Interviewer: The target is the carbon storage regulator of an unclassified Thioalkalivibrio, or possibly one domain of it: MNDASKADDGRSTLALTRRPGEAICIGPDVRVTYSVGSSGPRIMVEAPRDMPVRRESLLPDPATLEREAEEAAEQGDPEYIGPISTLVLGVGGGERVHLGRPGLDVELAISPRSADAARFAITAPRELTILRDELAEDLAAA

The starting design is a 63-residue minibinder: QLKDKKNLSSKEIEKLLKIIDKEAKKLSKKDKKKVDKFIDYLGYNGLFTKKGFKKFMKFVKSL

Modelled complex:
Amino acid sequence: MNDASKADDGRSTLALTRRPGEAICIGPDVRVTYSVGSSGPRIMVEAPRDMPVRRESLLPDPATLEREAEEAAEQGDPEYIGPISTLVLGVGGGERVHLGRPGLDVELAISPRSADAARFAITAPRELTILRDELAEDLAAA
Amino acid sequence: QLKDKKNLSSKEIEKLLKIIDKEAKKLSKKDKKKVDKFIDYLGYNGLFTKKGFKKFMKFVKSL
């Protein structure tokens, strides 16, 4: 039912498959690595420390999110310049993970497909480059 | 800021989680969920540090 002209929020969604140990680079500063632990699938998120990383269930209430989005829009796109830090999250429940400003920045949905593979659906601003990690070195060398 | 503690590198975290996962392999489903909750706790409190993982291993072994 969604048309190609859905209320354009400047984001697009890329889907790709990752196996344990494989990673995705999102823009210049974010890397997400897939793994499977004893309790199920996990992601490791390397991102600027000042970039919020939150499970969808931990997002504030809608009124607070609306206020945060209004403040963010008034300030323009954020520059996340804190040092890179690492967070590890279990993702076996299929819950989305939000990086940065919910609804405006990066949103990850991870669906295990088999014992050793998962599908990532990554919604992010169109200007952010999303690459399989193994390809990012080739691009930087160019 | 959270600091005082050196953040572990992603390589170090991965190695330590493999050790934790080996120890956690025999746990019940309920106890494995507690392991995931502890990982969340470490992450959101900035405790992916050597001290944090020492506490984590002690927690896992107590289950």
């Amino acid at each position: 039912m969604n048309d190609a002209s859905k209320a354009d929020d400047g984001r697009s969604t890329l889907a790709l498959t990752r196996r344990p140990g494989e990673a995705i680079c999102i823009g210049p500063d974010v890397r997400v690595t897939y793994s499977v632990g004893s309790s199920g699938p996990r992601i490791m998120v390397e991102a600027p420390r000042d970039m919020p990383v939150r499970r969808e269930s931990l997002l504030p209430d809608p009124a607070t999110l609306e206020r945060e989005a209004e403040e963010a829009a008034e300030q323009g796109d954020p520059e996340y310049i804190g040092p890179i830090s690492t967070l590890v999250l279990g993702v076996g429940g299929g819950e989305r993970v939000h990086l940065g400003r919910p609804g405006l920045d990066v949103e990850l949905a991870i669906s295990p497909r088999s014992a050793d593979a998962a599908r990532f659906a990554i919604t992010a601003p169109r200007e952010l480059t999303i690459l399989r990690d193994e390809l990012a070195e080739d691009l930087a060398a160019a | 800021q959270l600091k005082d503690k050196k953040n572990l590198s992603s390589k170090e975290i991965e190695k330590l989680l493999k050790i934790i996962d080996k120890e956690a392999k025999k746990l019940s489903k309920k106890d494995k969920k507690k392991v995931d909750k502890f990982i969340d706790y470490l992450g959101y409190n900035g405790l992916f540090t050597k001290k944090g993982f020492k506490k984590f291993m002690k927690f896992v072994k107590s289950l």

Which part of the target matters here?

Designer: A site made of strand residues Ser35, Gly37, Arg42, Met44, Glu46, Val53, Arg55 and the stretch from Thr86 to Gly90, plus loop residues Ser38, Ser39 and Arg49. Every structure and outcome we discuss is a computed prediction, plausible but never measured. Each variant swaps binder residues in the template, the best design so far. At first that is the starting design, which the model cannot place reliably on the target.

Interviewer: Do Ser10 to His and Tyr44 to Trp disrupt association with the target?

Designer: Yes, predicted association is weaker. The swaps put larger rings on the binder's first and second helices, but neither design docks reliably, so no contacts explain the decline.

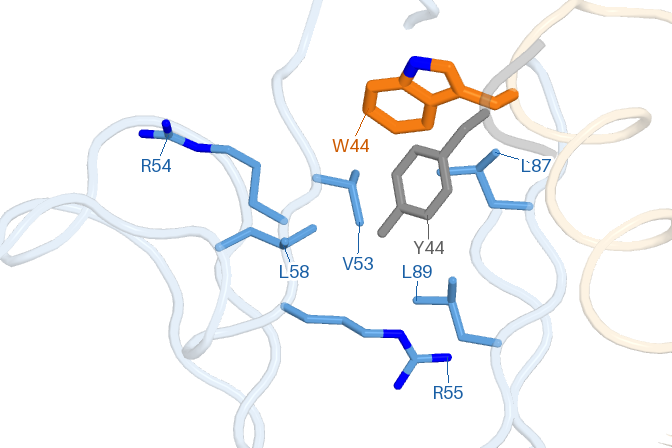
Tyr44 to Trp with target residues including Val53, Leu87 and Leu89; in the close-ups, old side chains are gray, new ones orange and target residues blue. Each close-up shows one of several predicted models, with close polar atoms joined by dashes; the text follows the consensus of the predictions, so the two can differ.

Interviewer: How would you classify Lys32 to Glu with Val35 to Phe?

Designer: Affinity-reducing, by prediction. The second helix gets a charge reversal and a bulky aromatic. The binder still has no dependable position, so the cause is unclear.

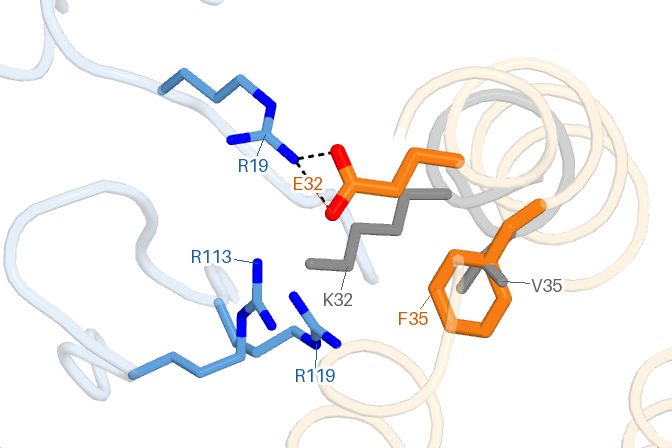
Lys32 to Glu and Val35 to Phe, with the old binder overlaid on the new pose and target Arg19, Arg113 and Arg119 drawn.

Interviewer: Is Glu14 to Met tolerated without loss of affinity?

Designer: Yes, and predicted affinity improves greatly. The binder now settles into place, with Met14 of its first helix against target Ser35 and Met44. A flexible, nonpolar chain probably suits that methionine surface better than a carboxylate, which is costly to bury. This variant becomes the template.

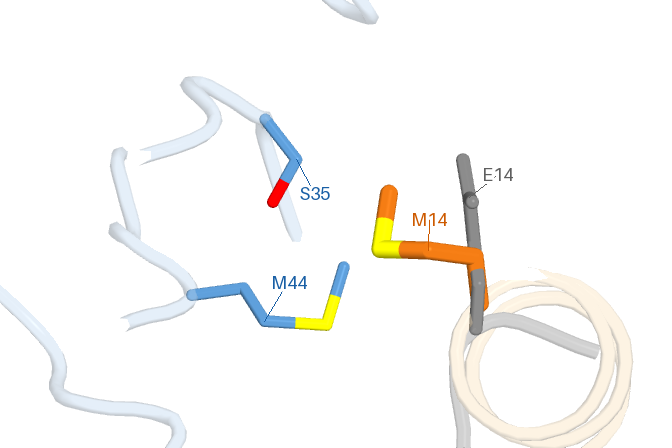
Glu14 to Met with target Ser35 and Met44.

Interviewer: Verdict on Ser10 to His with Met14 to Leu?

Designer: Detrimental in the model. Binder Ser10 only grazes target Met44 and Glu46, whereas histidine lies against both, reaches target Thr33, and hydrogen-bonds to target Arg31 and Glu46. Leu14 keeps target Met44 but loses Ser35. The shorter, branched leucine may fit less well, though either swap could be responsible. Extra contacts do not guarantee a better design.

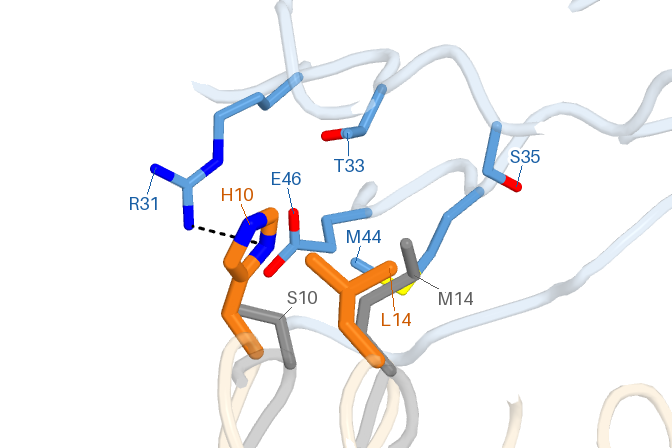
Ser10 to His and Met14 to Leu with target Arg31, Thr33, Ser35, Met44 and Glu46.

Interviewer: Does Ser9 to Thr sacrifice binding strength?

Designer: No, predicted strength is about the same. Neither side chain at this binder loop position keeps hold of the target, so an added methyl group has little to affect. The template keeps serine.

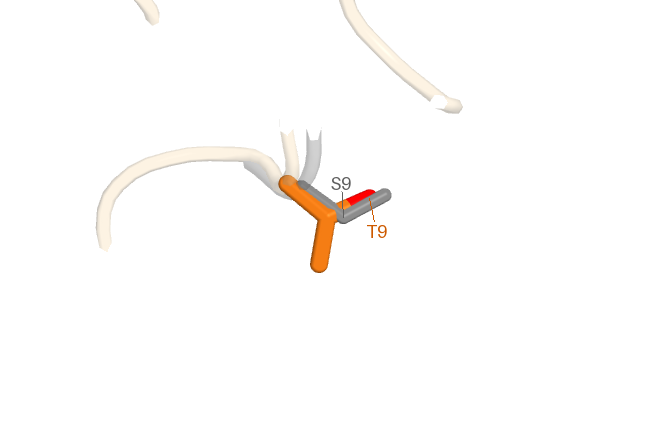
Ser9 to Thr, with no target residue near enough to draw.

Interviewer: Do Met14 to Leu, Tyr44 to Val and Asn45 to Gln disrupt association?

Designer: Yes, modelled association suffers. Binder Tyr44 hydrogen-bonds to the backbone of target Val53 and rests on target Leu87 and Leu89, while valine merely brushes Leu87. Leu14 again misses target Ser35, and binder Asp36 loses its salt bridge to target Arg42. Binder position 45 makes no lasting contact either way. The losses at 14 and 44 are both plausible causes.

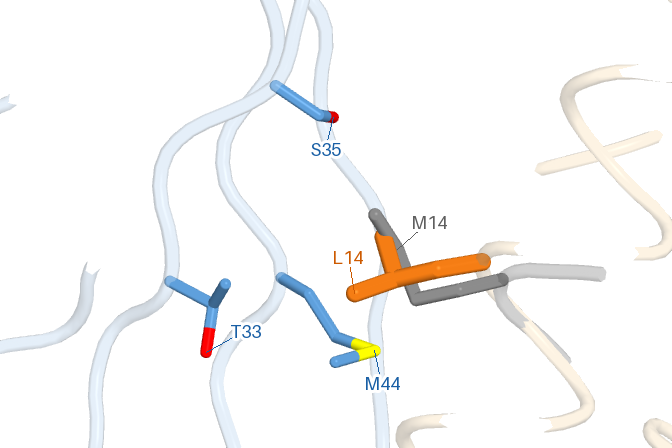
Met14 to Leu with target Thr33, Ser35 and Met44.

Interviewer: How would you classify Leu17 to Trp with Lys32 to Ala?

Designer: Strongly affinity-reducing in the prediction, and reliable docking is gone. In the template, binder Leu17 sits on target Val88 and binder Lys32 on target Ser38. Tryptophan may be too bulky for the first spot, or alanine too short for the second.

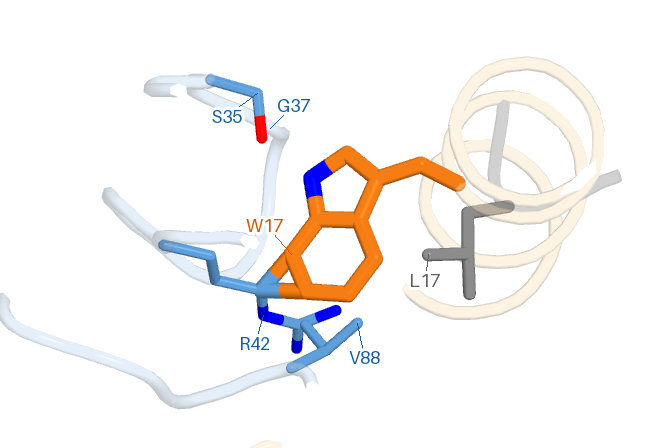
Leu17 to Trp with target Ser35, Gly37, Arg42 and Val88.

Interviewer: Are Lys32 to Leu and Tyr44 to Ile tolerated?

Designer: No, predicted affinity falls. Leu32 still meets target Ser38, but Ile44 loses the bond to target Val53 and hardly reaches target Leu87. Two salt bridges also disappear, binder Asp36 with target Arg42 and binder Asp40 with target Arg55. As with valine, a short branched residue at 44 may leave the second helix poorly anchored.

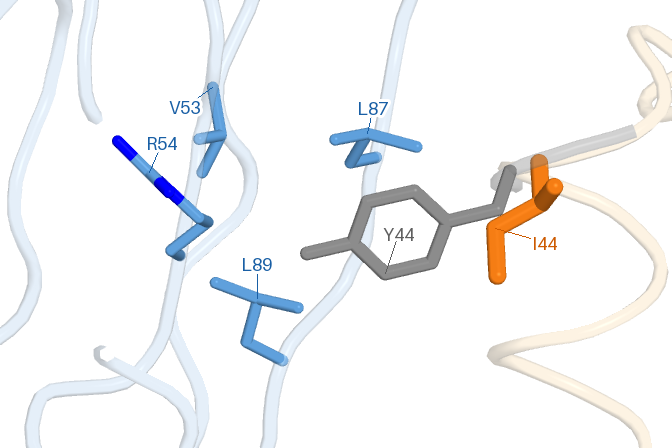
Tyr44 to Ile with target Val53, Arg54, Leu87 and Leu89.

Interviewer: Verdict on Gln1 to Ser with Tyr44 to Arg?

Designer: Highly beneficial, the model predicts. Binder Arg44 keeps the hydrogen bond to the target's Val53 backbone and the packing on target Leu87, though it gives up Leu89. Arginine offers a long nonpolar stem with a hydrogen-bonding tip. Binder residue 1 has no stable contact before or after, so arginine is the likelier contributor, but the contacts don't explain so large a gain. Both swaps enter the template.

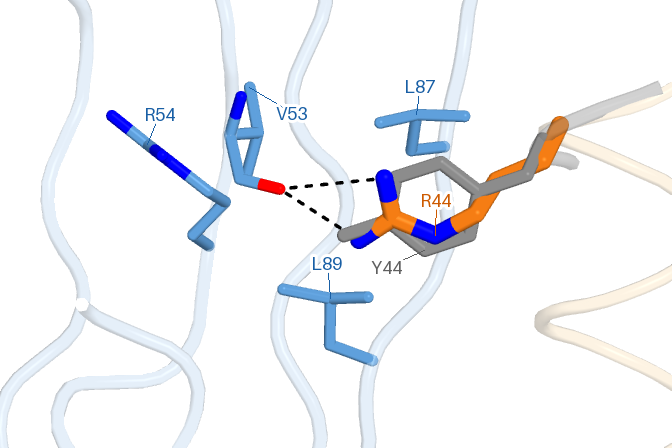
Tyr44 to Arg with target Val53, Arg54, Leu87 and Leu89.

Interviewer: Do Asp21 to Glu and Arg44 to Gln sacrifice binding strength?

Designer: Yes, a great deal of predicted strength, and the binder's position becomes uncertain. Binder Asp21, on the first helix, nestles against target Gly37 and Ser38, hydrogen-bonds to that serine's backbone and side chain, and forms a salt bridge with target Arg42. An extra carbon could upset this geometry. Gln44, meanwhile, may be too short to reach target Val53.

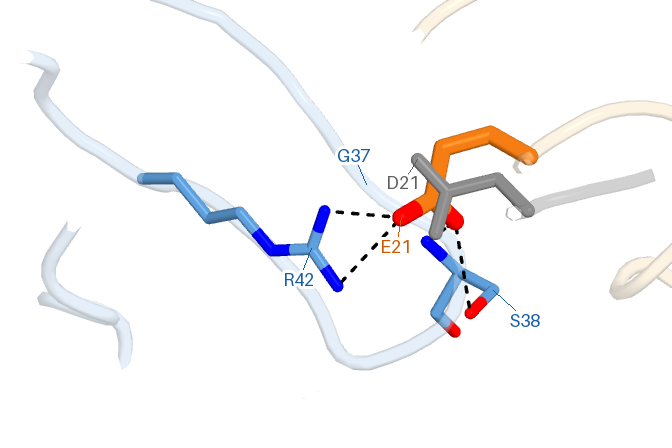
Asp21 to Glu with target Gly37, Ser38 and Arg42.

Interviewer: Does Ser10 to Glu disrupt association?

Designer: Yes, it is expected to weaken it. Glutamate presses on target Met44 and Glu46, which serine only skims. That brings two negative charges together, and repulsion may outweigh the added packing.

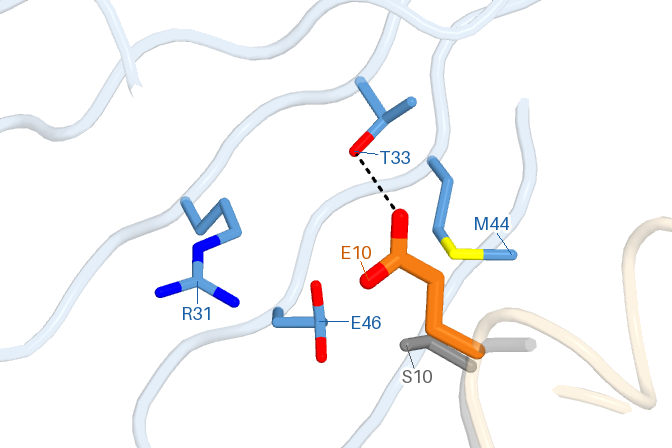
Ser10 to Glu with target Arg31, Thr33, Met44 and Glu46.

Interviewer: How would you classify Asp40 to Asn?

Designer: Sharply affinity-reducing in the model, with no trustworthy docking left. In this template, Asp40 on the binder's second helix only lightly touches target Arg55, Val88 and Leu89. Asparagine is similar in size but neutral, which suggests that negative charge near Arg55 matters even without a steady salt bridge.

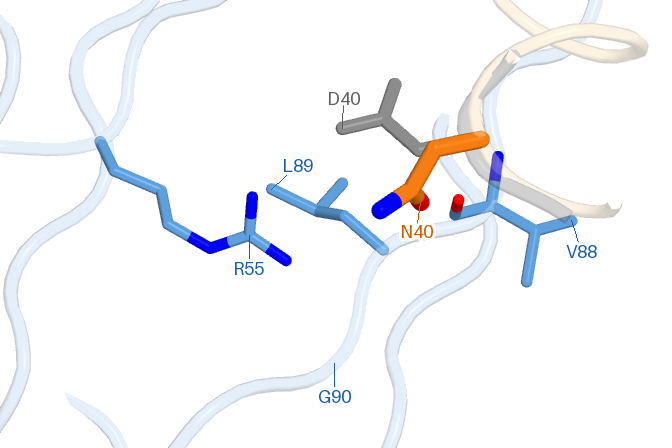
Asp40 to Asn with target Arg55, Val88, Leu89 and Gly90.

Interviewer: Are Ile13 to Val and Phe48 to Glu tolerated?

Designer: No, predicted affinity drops steeply and the binder no longer settles. Binder Ile13 lies on target Met44 and Thr86, and Phe48, in a binder loop, covers target Thr86, Leu87 and Val88. Trimming one and charging the other probably spoils the cover over this largely nonpolar patch.

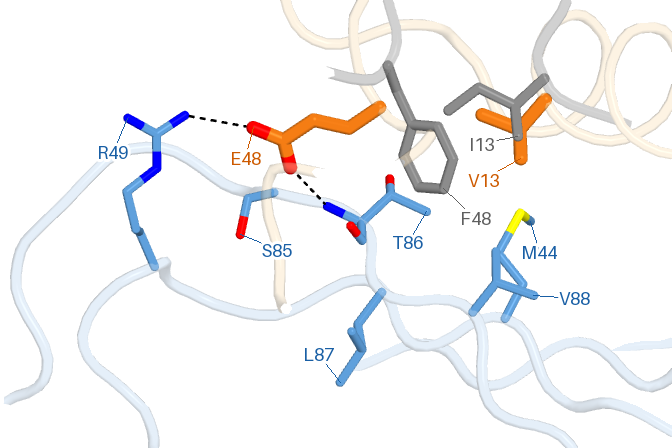
Phe48 to Glu and Ile13 to Val with target residues including Met44, Thr86, Leu87 and Val88.

Interviewer: Verdict on Lys32 to Ala, Ile39 to Lys and Arg44 to Tyr?

Designer: Severely detrimental by prediction, leaving no reliable placement. In the template, binder Lys32 lies along target Ser38 and Ser39, which alanine is unlikely to reach. Binder Ile39 rests on target Val88, an unwelcoming spot for a charge. Tyrosine at 44 docked in an earlier template, so it seems unlikely to be the whole explanation.

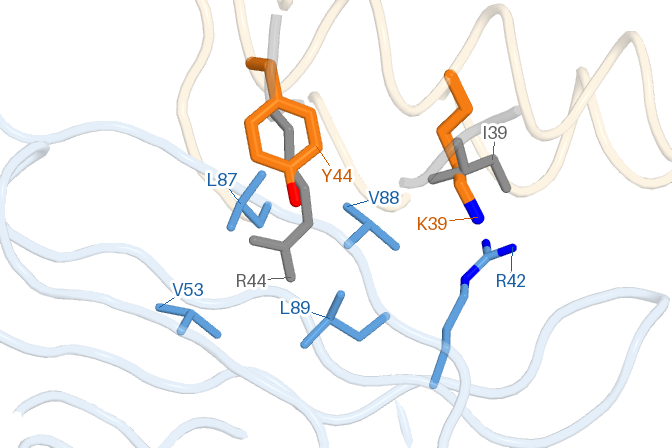
Arg44 to Tyr and Ile39 to Lys with target Arg42, Val53, Leu87, Val88 and Leu89.

Interviewer: Do Ser10 to Thr, Ile13 to Leu and Lys32 to Gln sacrifice binding strength?

Designer: Yes, predicted strength is much lower. Thr10 gains a hydrogen bond to target Glu46, but Leu13 loses target Thr86 while keeping Met44, and Gln32 loses target Ser39 while keeping Ser38. Exact shape and reach may matter even in conservative swaps, though none of these can be singled out.

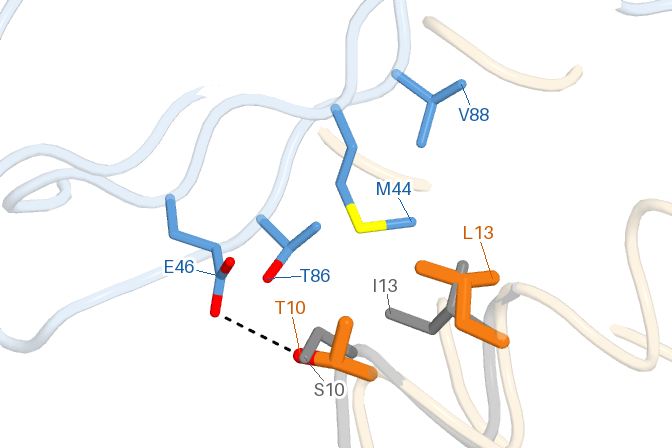
Ile13 to Leu and Ser10 to Thr with target Met44, Glu46, Thr86 and Val88.

Interviewer: Does Ala24 to Asp disrupt association?

Designer: Yes, badly, and the model can no longer place the binder with confidence. Ala24, on the binder's first helix, just grazes target Ser38. Aspartate may crowd that loop or repel binder Asp21, one helical turn away.

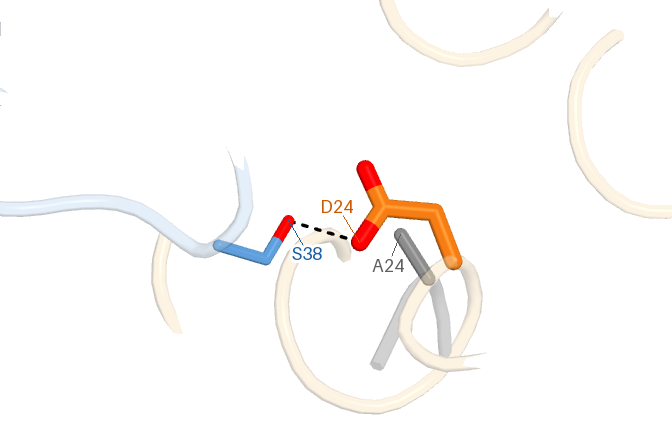
Ala24 to Asp with target Ser38.

Interviewer: How would you classify Lys6 to Arg, Asp40 to Glu and Gly46 to Asn?

Designer: Affinity-enhancing, by prediction. Where binder Asp40 made only glancing contact, Glu40 forms a salt bridge with target Arg55 and leans on target Leu89. Keeping the charge while extending the reach is the likeliest explanation, though that swap is not isolated. In the binder's loops, Asn46 newly brushes target Arg49, and position 6 still has no persistent contact. All three swaps are kept.

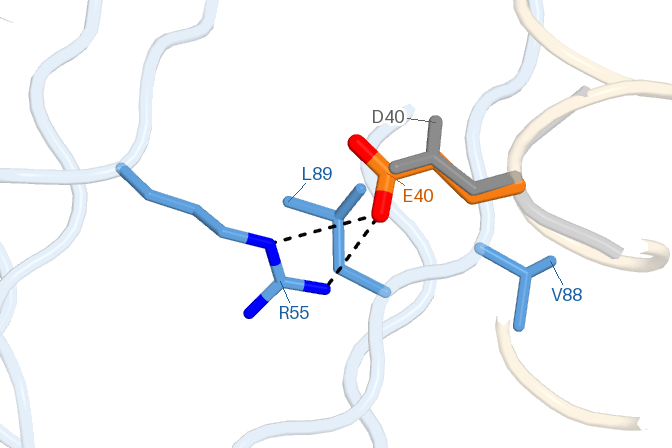
Asp40 to Glu with target Arg55, Val88 and Leu89.

Interviewer: Which design is best overall?

Designer: That last variant, which combines Gln1 to Ser, Lys6 to Arg, Glu14 to Met, Asp40 to Glu, Tyr44 to Arg and Gly46 to Asn. It is predicted to do far better than the start, with a confidently modelled interface. Its sequence is: SLKDKRNLSSKEIMKLLKIIDKEAKKLSKKDKKKVDKFIEYLGRNNLFTKKGFKKFMKFVKSL

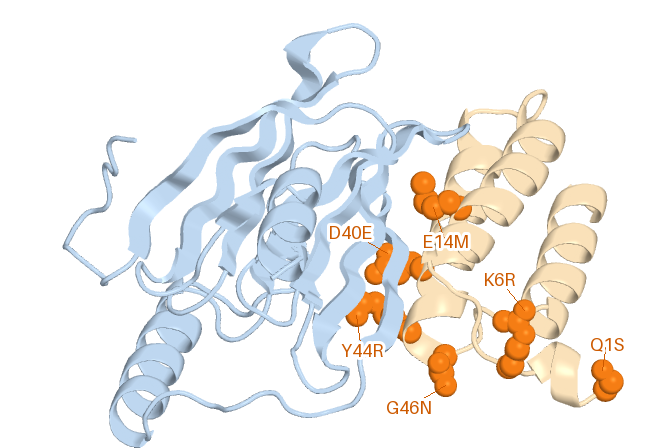
The final complex, with the target pale blue, the binder pale orange and side chains that differ from the start shown as orange spheres.

Interviewer: What does this target want from a binder?

Designer: The predictions favor nonpolar cover over target Met44 and Thr86 to Val88, supplied by binder Ile13, Met14, Leu17, Ile39 and Phe48. They favor acids facing the target's arginines: binder Asp21 and Asp36 at Arg42, and binder Glu40 at Arg55. The target's serine loop is held by binder Asp21, Asp36 and the long chain of Lys32. Binder position 44 appears to need length and a hydrogen-bond donor for the target's Val53 backbone, and the best designs carry arginine there.

Single swaps argue against an acid at binder positions 10, 14 or 24, and against removing the charge at 40. Combined swaps give less certain warnings about charges at 39 or 48, extra bulk at 17, short branched residues at 44, and even close substitutes at 13, 14, 21 and 32.